Engineer: The target is the bromodomain of the Drosophila melanogaster bromodomain-containing protein homolog: LQLNPLEAALNKLLDALEARDSMQIFREPVDTSEVPDYTDIVKQPMDLGTMRAKLKECQYNSLEQLEADFDLMIQNCLAYNNKDTVFYRAGIRMRDQAAPLFVQV

The starting binder is a nanobody: QLQLVESGGGLVQAGGSLRLSCTASGSAYLMGWFRQGPGKEREFVASIWVSSGSIYYADSVKGRFTISRDNAKNTLYLQMNSLKSEDTAVYYCAALRYGGPRPDADHWGKGTRVTVSS

In silico complex, binder last:
Amino acid sequence: LQLNPLEAALNKLLDALEARDSMQIFREPVDTSEVPDYTDIVKQPMDLGTMRAKLKECQYNSLEQLEADFDLMIQNCLAYNNKDTVFYRAGIRMRDQAAPLFVQV
Amino acid sequence: QLQLVESGGGLVQAGGSLRLSCTASGSAYLMGWFRQGPGKEREFVASIWVSSGSIYYADSVKGRFTISRDNAKNTLYLQMNSLKSEDTAVYYCAALRYGGPRPDADHWGKGTRVTVSS
Repeated sequence: LQLNPLEAALNKLLDALEARDSMQIFREPVDTSEVPDYTDIVKQPMDLGTMRAKLKECQYNSLEQLEADFDLMIQNCLAYNNKDTVFYRAGIRMRDQAAPLFVQV
Repeated sequence: QLQLVESGGGLVQAGGSLRLSCTASGSAYLMGWFRQGPGKEREFVASIWVSSGSIYYADSVKGRFTISRDNAKNTLYLQMNSLKSEDTAVYYCAALRYGGPRPDADHWGKGTRVTVSS
């Protein structure tokens, strides 16, 4: 399998992002059967698994497009969860730990 | 409050096996095992998403450890095979619930010690 240079860079970036998800809370879409009010607050869900799938389907044409989905994922986490929760704190931590990765690329 | 109680730790020779258990007093969205070795930061070992059943492992344990859950007993398991000295650690059960007005939602057990001797 051959990947073009952009695809290779984005795959490496996603691998690094996944490594920063130490509690494994951003790996899959939020299950709305478990969280029935989720889409009342979050209108455009996003997660690392969906980002990986979009990359495999060649839906990213730039780093900025992938970064936008990452930011959306974080914004959703902070919007839905109470700030006193592990989910909210994980979102803040993930944002902070990931920020250098986007500067370097 | 969600309570988590680990058991099954002990001393085992390299190449051996142990099975850890974690009994939870309530439901969680995501459950998992973390460990902290001597002089190291707590690190991820394995997780299971309760609804979907999706399972994730750290690279260092993939193929050797198996996470599973018994819904009837509300119990999380970690089967650890082919144990190595670097697996020596305190193993923590963790559960994550979606938030709300509740206090801190970090739900960790007290840990169970695993020592792998050569």

How does it sit on the target?

Analyst: The prediction cannot place it reliably. All structures and outcomes here are computed, judged at the modelled interface rather than measured. Residues are numbered sequentially along each chain, not by an antibody scheme.

Engineer: The first step is D104R, in the binder's CDR3 loop, where the aspartate has no contacts we can trust. Is the binder weaker or stronger with it?

Analyst: Weaker, by prediction. The mutation swaps a negative charge for a positive one, but the binder's position remains uncertain, so contacts cannot explain the result. The starting design stays.

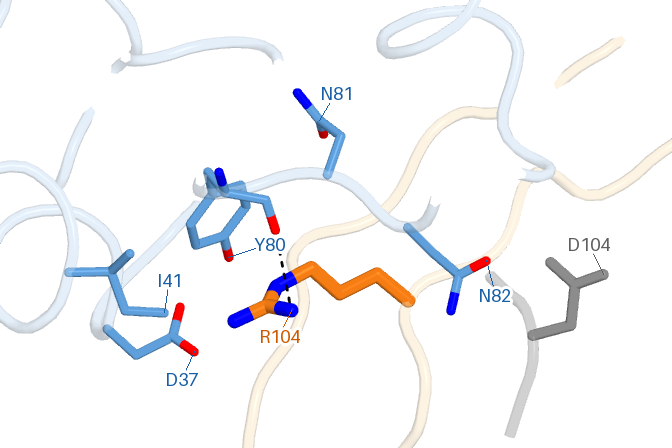
D104R near target Y80, N81 and N82, with the old binder laid onto the new pose, the old side chain gray, the new one orange and target residues blue. Throughout, dashed lines are the polar contacts of just the one model drawn; the discussion ignores those that don't recur across predictions.

Engineer: W49N replaces a bulky CDR2 tryptophan, also without assignable contacts, with a small polar amide. Is this variant going to bind the target worse?

Analyst: No, it is predicted to bind better. The nanobody now takes a definite pose, with N49 hydrogen-bonding to target E28. Asparagine plausibly offers that carboxylate a donor in a space that suits tryptophan poorly. W49N is carried forward.

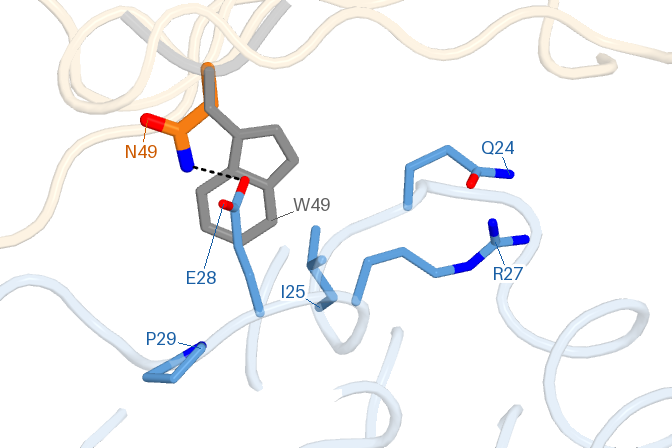
W49N with target Q24, R27, E28 and P29.

Engineer: In that pose, binder D106 in CDR3 forms a salt bridge with target R89. How does D106Q compare with the best design so far?

Analyst: It probably underperforms, and its placement becomes uncertain. Glutamine is longer and uncharged, so it likely gives up the attraction to the arginine. D106 stays.

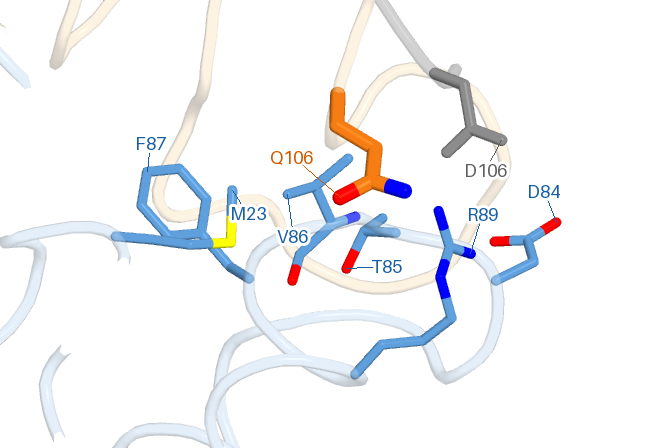
D106Q laid onto the earlier design's pose, near target T85, V86 and R89.

Engineer: Binder Y56, at the end of CDR2, rests against target Q24 and R27 and hydrogen-bonds to E28. Does Y56F make the binder stickier?

Analyst: No, less sticky in the prediction, with no dependable pose. Phenylalanine keeps the ring and lacks only the hydroxyl, which suggests that the bond to target E28 matters beyond the ring's packing.

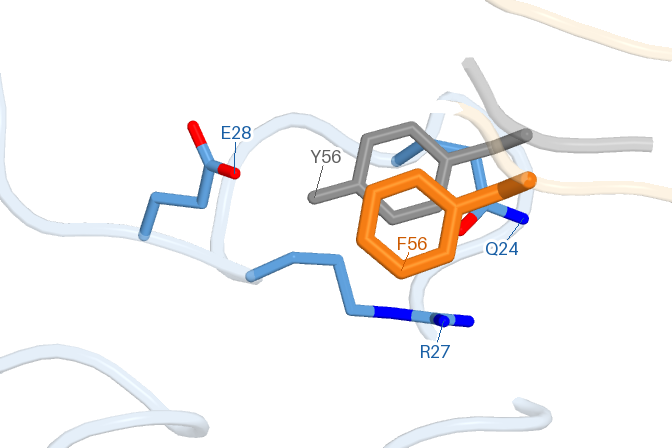
Y56F beside target Q24, R27 and E28.

Engineer: S54, in the binder's CDR2, also hydrogen-bonds to target E28. What is the predicted effect of S54R on complex formation?

Analyst: Complex formation is predicted to be disfavoured, and the binder no longer settles clearly. Arginine could in principle pair with glutamate, but it may be too long for a spot that serine already reaches across.

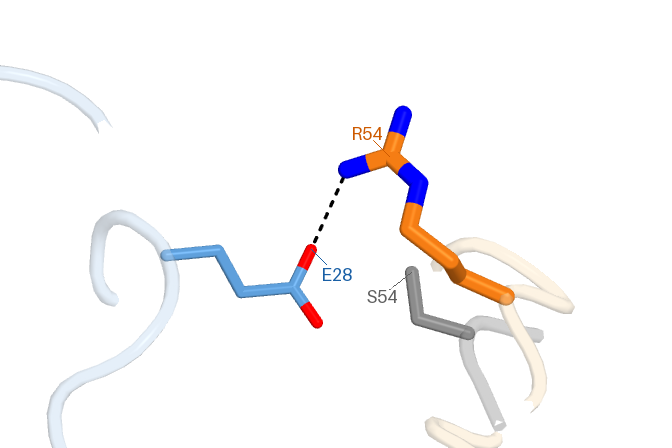
S54R beside target E28.

Engineer: S54K replaces the same serine, and its bond to target E28, with lysine. Weaker or stronger?

Analyst: Much weaker, as modelled, again without a reliable pose. Both long, positive side chains lose to serine, so fit seems to count for more than opposite charge. The contacts do not say why lysine fares worse.

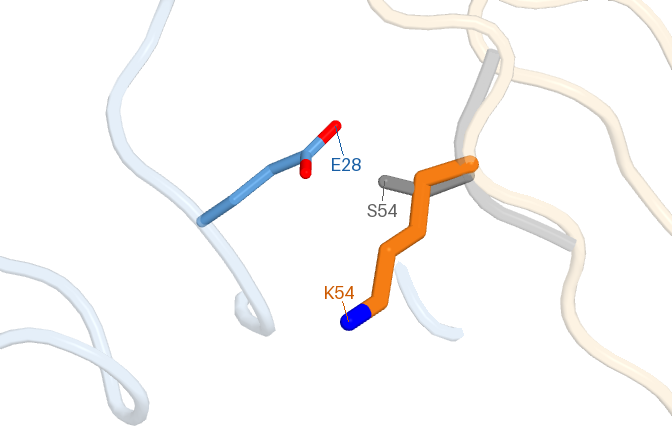
S54K beside target E28.

Engineer: Binder L96, in CDR3, lies against V86 and F87 on a target helix. Is the L96E variant going to bind worse?

Analyst: Yes, far worse by prediction, and it cannot be placed with confidence. Leucine suits those nonpolar neighbours, whereas glutamate would probably have to shed water there without a partner for its charge.

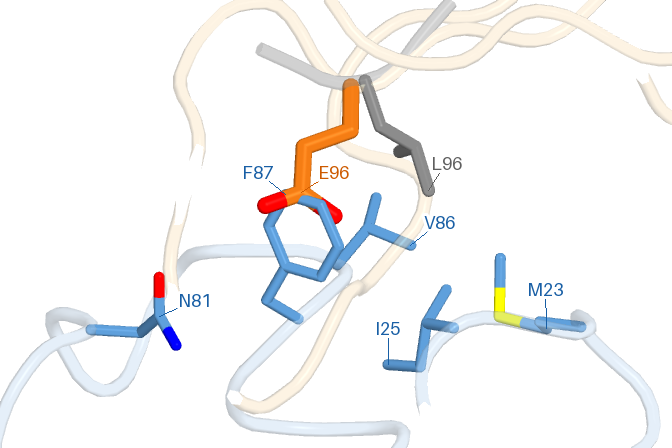
L96E laid onto the earlier design's pose, near target I25, V86 and F87.

Engineer: Y98, in the same binder loop, nestles among target V30, V35, Y80, N81 and F87. Evaluate Y98F against the best design so far.

Analyst: It probably underperforms that design, and its pose is unresolved. The hydroxyl appears to contribute even in these largely nonpolar surroundings, although the contacts show no hydrogen bond from it that would explain why.

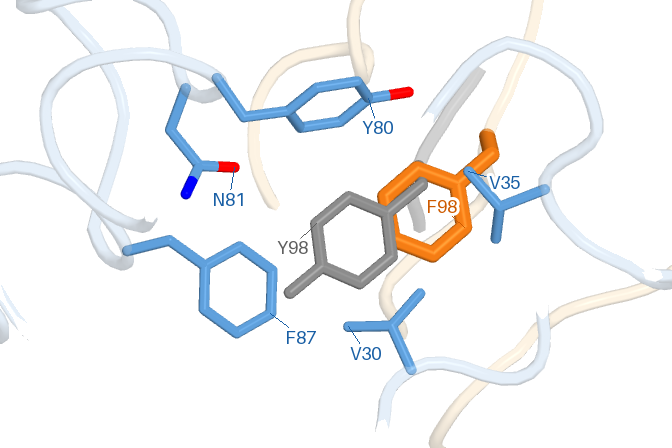
Y98F among target V30, V35, Y80, N81 and F87.

Engineer: In CDR1, binder Y29 hydrogen-bonds to the backbone of target D31 and leans on D31, E34 and V35. Does Y29W make the binder stickier?

Analyst: No, it is expected to be less sticky, and no clear pose emerges. Tryptophan is still aromatic, but its larger ring and differently placed donor probably cannot reproduce tyrosine's combination of packing and hydrogen bonding.

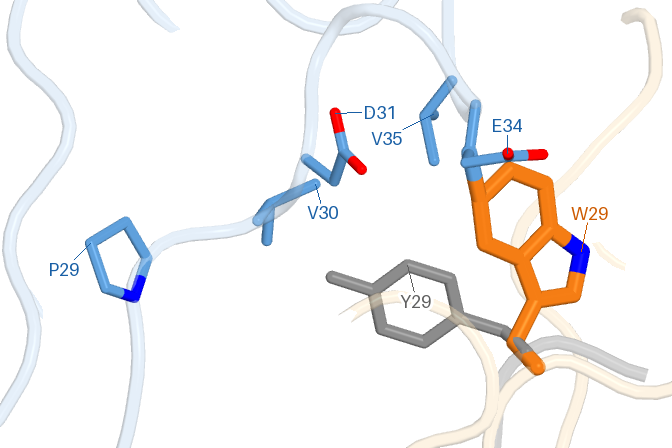
Y29W near target D31, E34 and V35.

Engineer: Back at binder N49, which bonds to target E28, predict the outcome of N49S on complex formation.

Analyst: It is predicted to be strongly disfavoured, with the binder's position in doubt. Serine can donate a hydrogen bond too, but it is shorter and may not reach the glutamate from here.

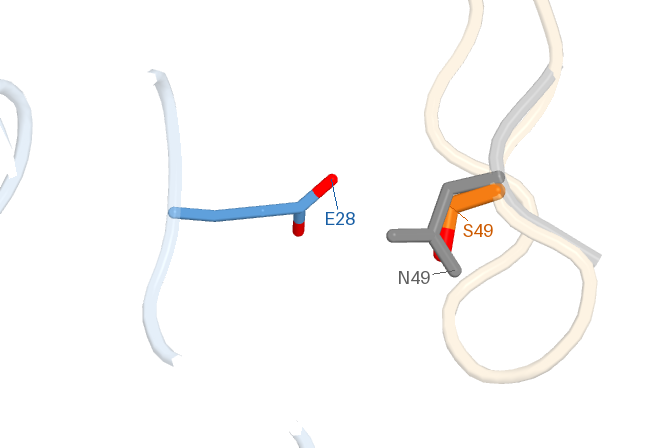
N49S beside target E28.

Engineer: N49G removes that side chain altogether, including the amide that meets target E28. Weaker or stronger?

Analyst: Far weaker in the prediction, with no trustworthy placement. Glycine has no side-chain donor and may loosen the loop. Asparagine outranks tryptophan, serine and glycine here, which points to a need for a donor of suitable length and modest bulk.

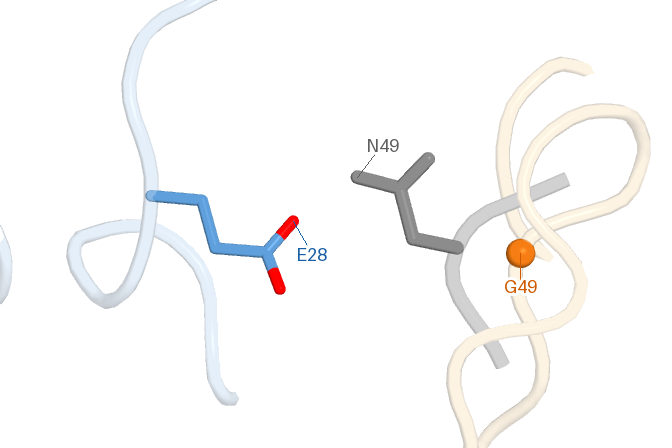
N49G beside target E28.

Engineer: Binder G99, in CDR3, only grazes target Y80. Is the G99L variant going to bind worse?

Analyst: Yes, worse as computed, and the pose becomes uncertain. There is little direct contact to lose, so perhaps leucine crowds the site, or the loop needs a backbone shape that glycine adopts more easily.

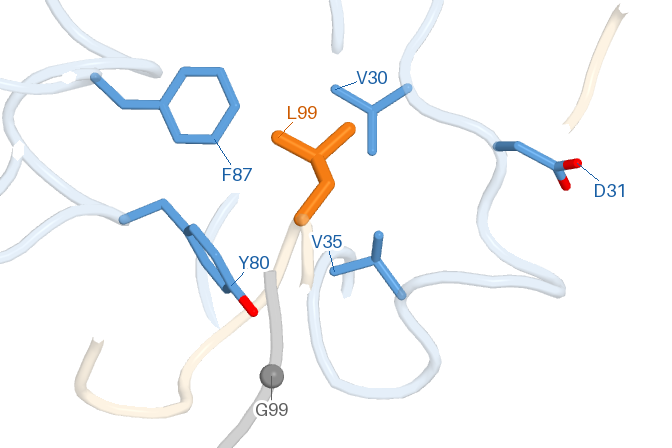
G99L laid onto the earlier design's pose, near target V35, Y80 and F87.

Engineer: Binder L30, in CDR1, makes glancing contact with target M23, Q24 and I25. How does L30V compare with the best design so far?

Analyst: It probably falls short, and it lacks a well-defined pose. Valine is shorter and branches closer to the backbone, so it may pull away from a surface that leucine only just reaches. W49N is still the only mutation kept.

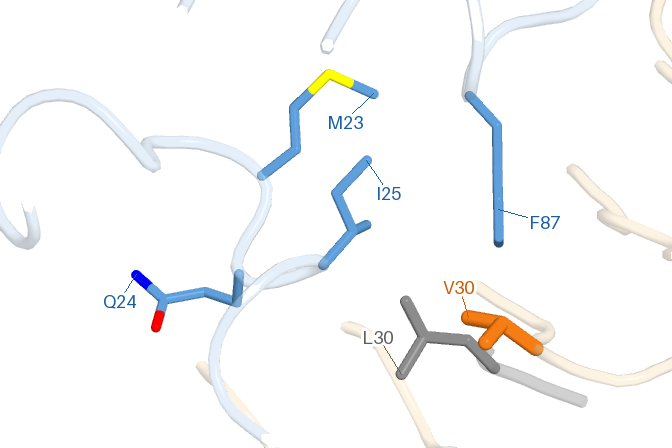
L30V near target M23, Q24, I25 and F87.

Engineer: Binder R102, in CDR3, has no consistent contact with the target. Does R102N make the binder stickier?

Analyst: Yes, much stickier by prediction. N102 itself only brushes target N82 and T85, but other contacts shift. Binder L30 now meets target F87, the backbone of binder Y98 hydrogen-bonds to target Y80, and binder F44, in the framework, trades target Q24 for M23. The benefit looks indirect: removing a long, charged side chain may let CDR3 and its neighbours seat better. R102N joins W49N.

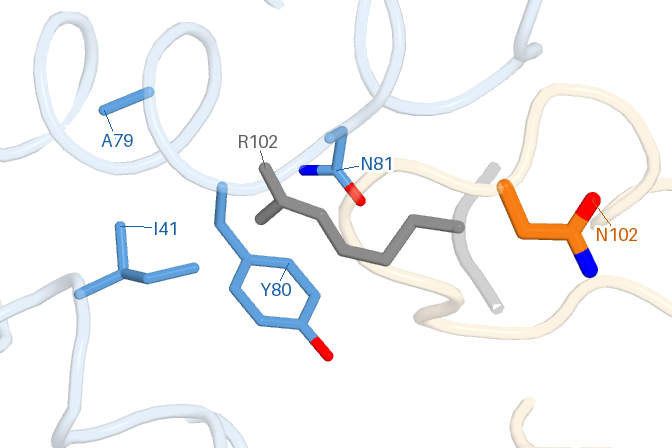
R102N with target I41, A79, Y80 and N81.

Engineer: In this new design, binder Y29 lies along target V30, D31, E34 and V35, still bonded to the D31 backbone. What does Y29R do to complex formation?

Analyst: Complex formation is predicted to be strongly disfavoured. The arginine contacts target F87 instead of the acidic loop. Binder S51 loses its contact with target E34, and the backbones of binder Y98 and G100 lose their bonds to target Y80. Together with Y29W, this suggests that the site favours tyrosine's particular shape and hydroxyl over either extra bulk or positive charge.

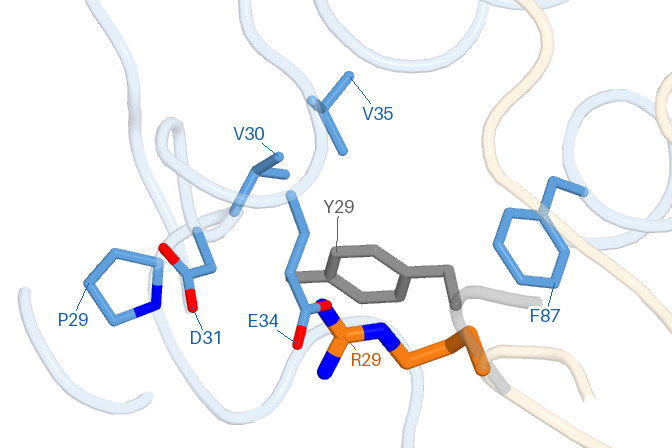
Y29R with target V30, D31, E34, V35 and F87.

Engineer: In CDR3, the backbone of binder G100 hydrogen-bonds to target Y80 and to the backbone of target N82. Weaker or stronger with G100F?

Analyst: Much weaker, as modelled. F100 finds no lasting contact, and the backbone bonds from binder Y98 to target Y80 and from binder P101 to target N82 also disappear. Glycine probably lets this stretch of backbone approach the target closely, which a large ring would prevent.

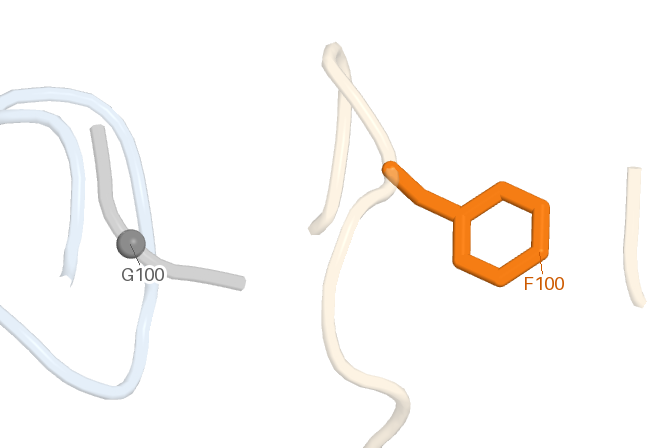
G100F with the old binder laid onto the new pose and no target residue close enough to draw.

Engineer: Binder Y98 now combines its backbone bond to target Y80 with packing against target V30, V35, Y80, N81 and F87. Is the Y98L variant going to bind worse?

Analyst: Yes, far worse in the prediction. Leucine still touches target V30, V35, Y80 and F87, but loses N81 and the backbone bond. Binder G100 also loses its bond to target Y80, while binder Y29 and P103 stop packing against target D31 and N82, respectively. Being nonpolar seems insufficient. Since phenylalanine also falls short in the earlier design, the whole tyrosine probably helps hold the surrounding loops in place.

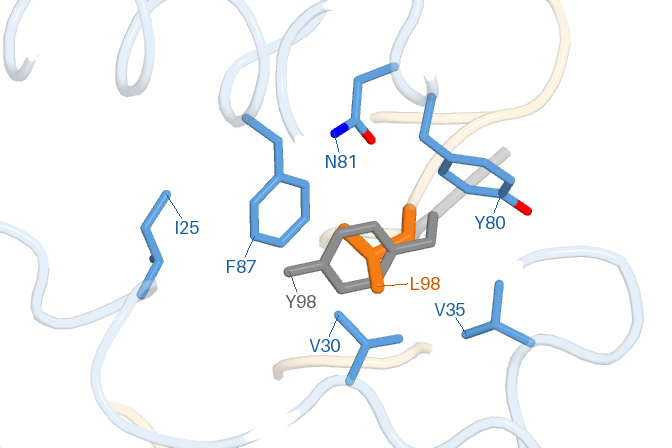
Y98L among target V30, V35, Y80, N81 and F87.

Engineer: Binder L30 currently rests against target F87. Evaluate L30Y against the best design so far.

Analyst: It probably outperforms that design. Y30 keeps target F87 and also reaches I25. Elsewhere, the bond from binder N49 to target E28, not evident in the preceding best design, returns, while binder Y98 loses contact with target N81. With valine worse than leucine and tyrosine better, greater reach across this nonpolar patch is a likely explanation. L30Y is carried forward.

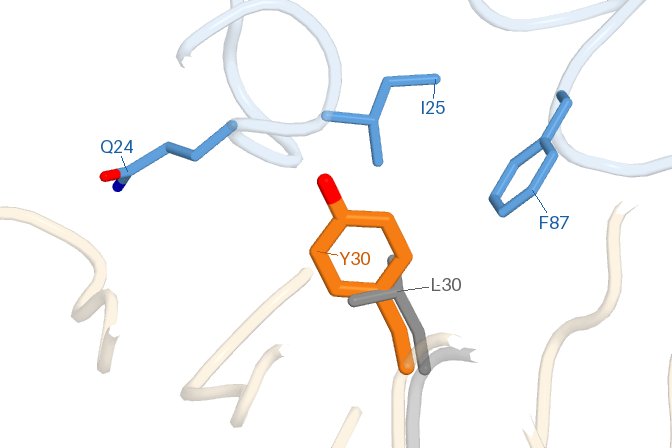
L30Y near target Q24, I25 and F87.

Engineer: Binder R97, in CDR3, has only a faint contact with target F87. Does R97F make the binder stickier?

Analyst: No, it is predicted to be less sticky. F97 touches target F87 just as lightly, so the new ring gains no real packing. The contacts do not explain the decline, and R97 stays.

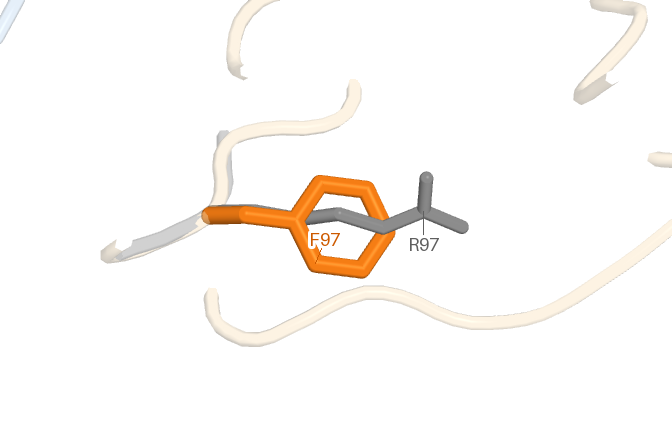
R97F, with no target residue close enough to draw.

Engineer: Which design comes out best overall?

Analyst: The one carrying L30Y, W49N and R102N: QLQLVESGGGLVQAGGSLRLSCTASGSAYYMGWFRQGPGKEREFVASINVSSGSIYYADSVKGRFTISRDNAKNTLYLQMNSLKSEDTAVYYCAALRYGGPNPDADHWGKGTRVTVSS

It ranks far above the starting design in predicted binding, and its interface is modelled with confidence.

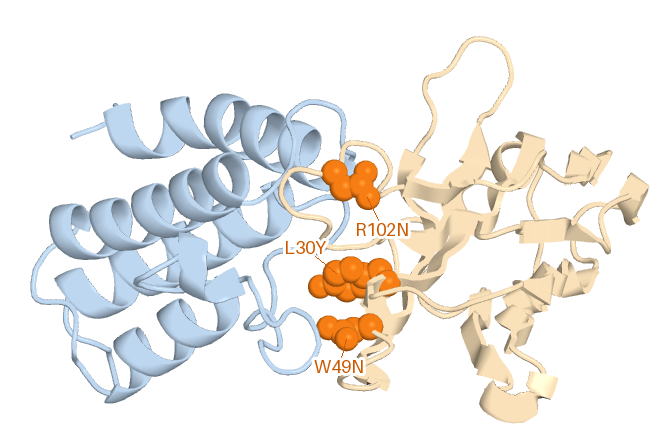
The whole final complex, with the target pale blue, the binder pale orange and the side chains changed by L30Y, W49N and R102N as orange spheres.

Engineer: What does this target want from a binder?

Analyst: The predictions favour aromatic and nonpolar packing around target F87. Binder Y98 fits among target V30, V35, Y80 and F87, binder Y30 spans target I25 and F87, and binder L96 covers target V86 and F87. Binder F34, F44 and W108 extend the packing, though no step tests them.

Along the target's acidic loop, they favour neutral hydrogen-bond donors of suitable length. Binder N49, S52, S54 and Y56 converge on target E28, while binder Y29 and S51 bond to target D31.

They also favour a CDR3 backbone that lies close to target Y80 and N82, bonding through binder Y98, G100 and P101. That goes with glycines at binder positions 99 and 100, and asparagine rather than arginine at 102. Aspartate is preferred to glutamine at binder position 106, where it pairs with target R89 in an earlier design and meets target T85 and V86 in the final one.

The predictions argue against long positive side chains at binder positions 29 and 54, despite the acidic neighbours, and against negative charge at 96 or bulk at 99 and 100. They also disfavour shortening 30 or 49, putting phenylalanine at 97, and replacing the tyrosines at 29, 56 and 98, even with other aromatic residues.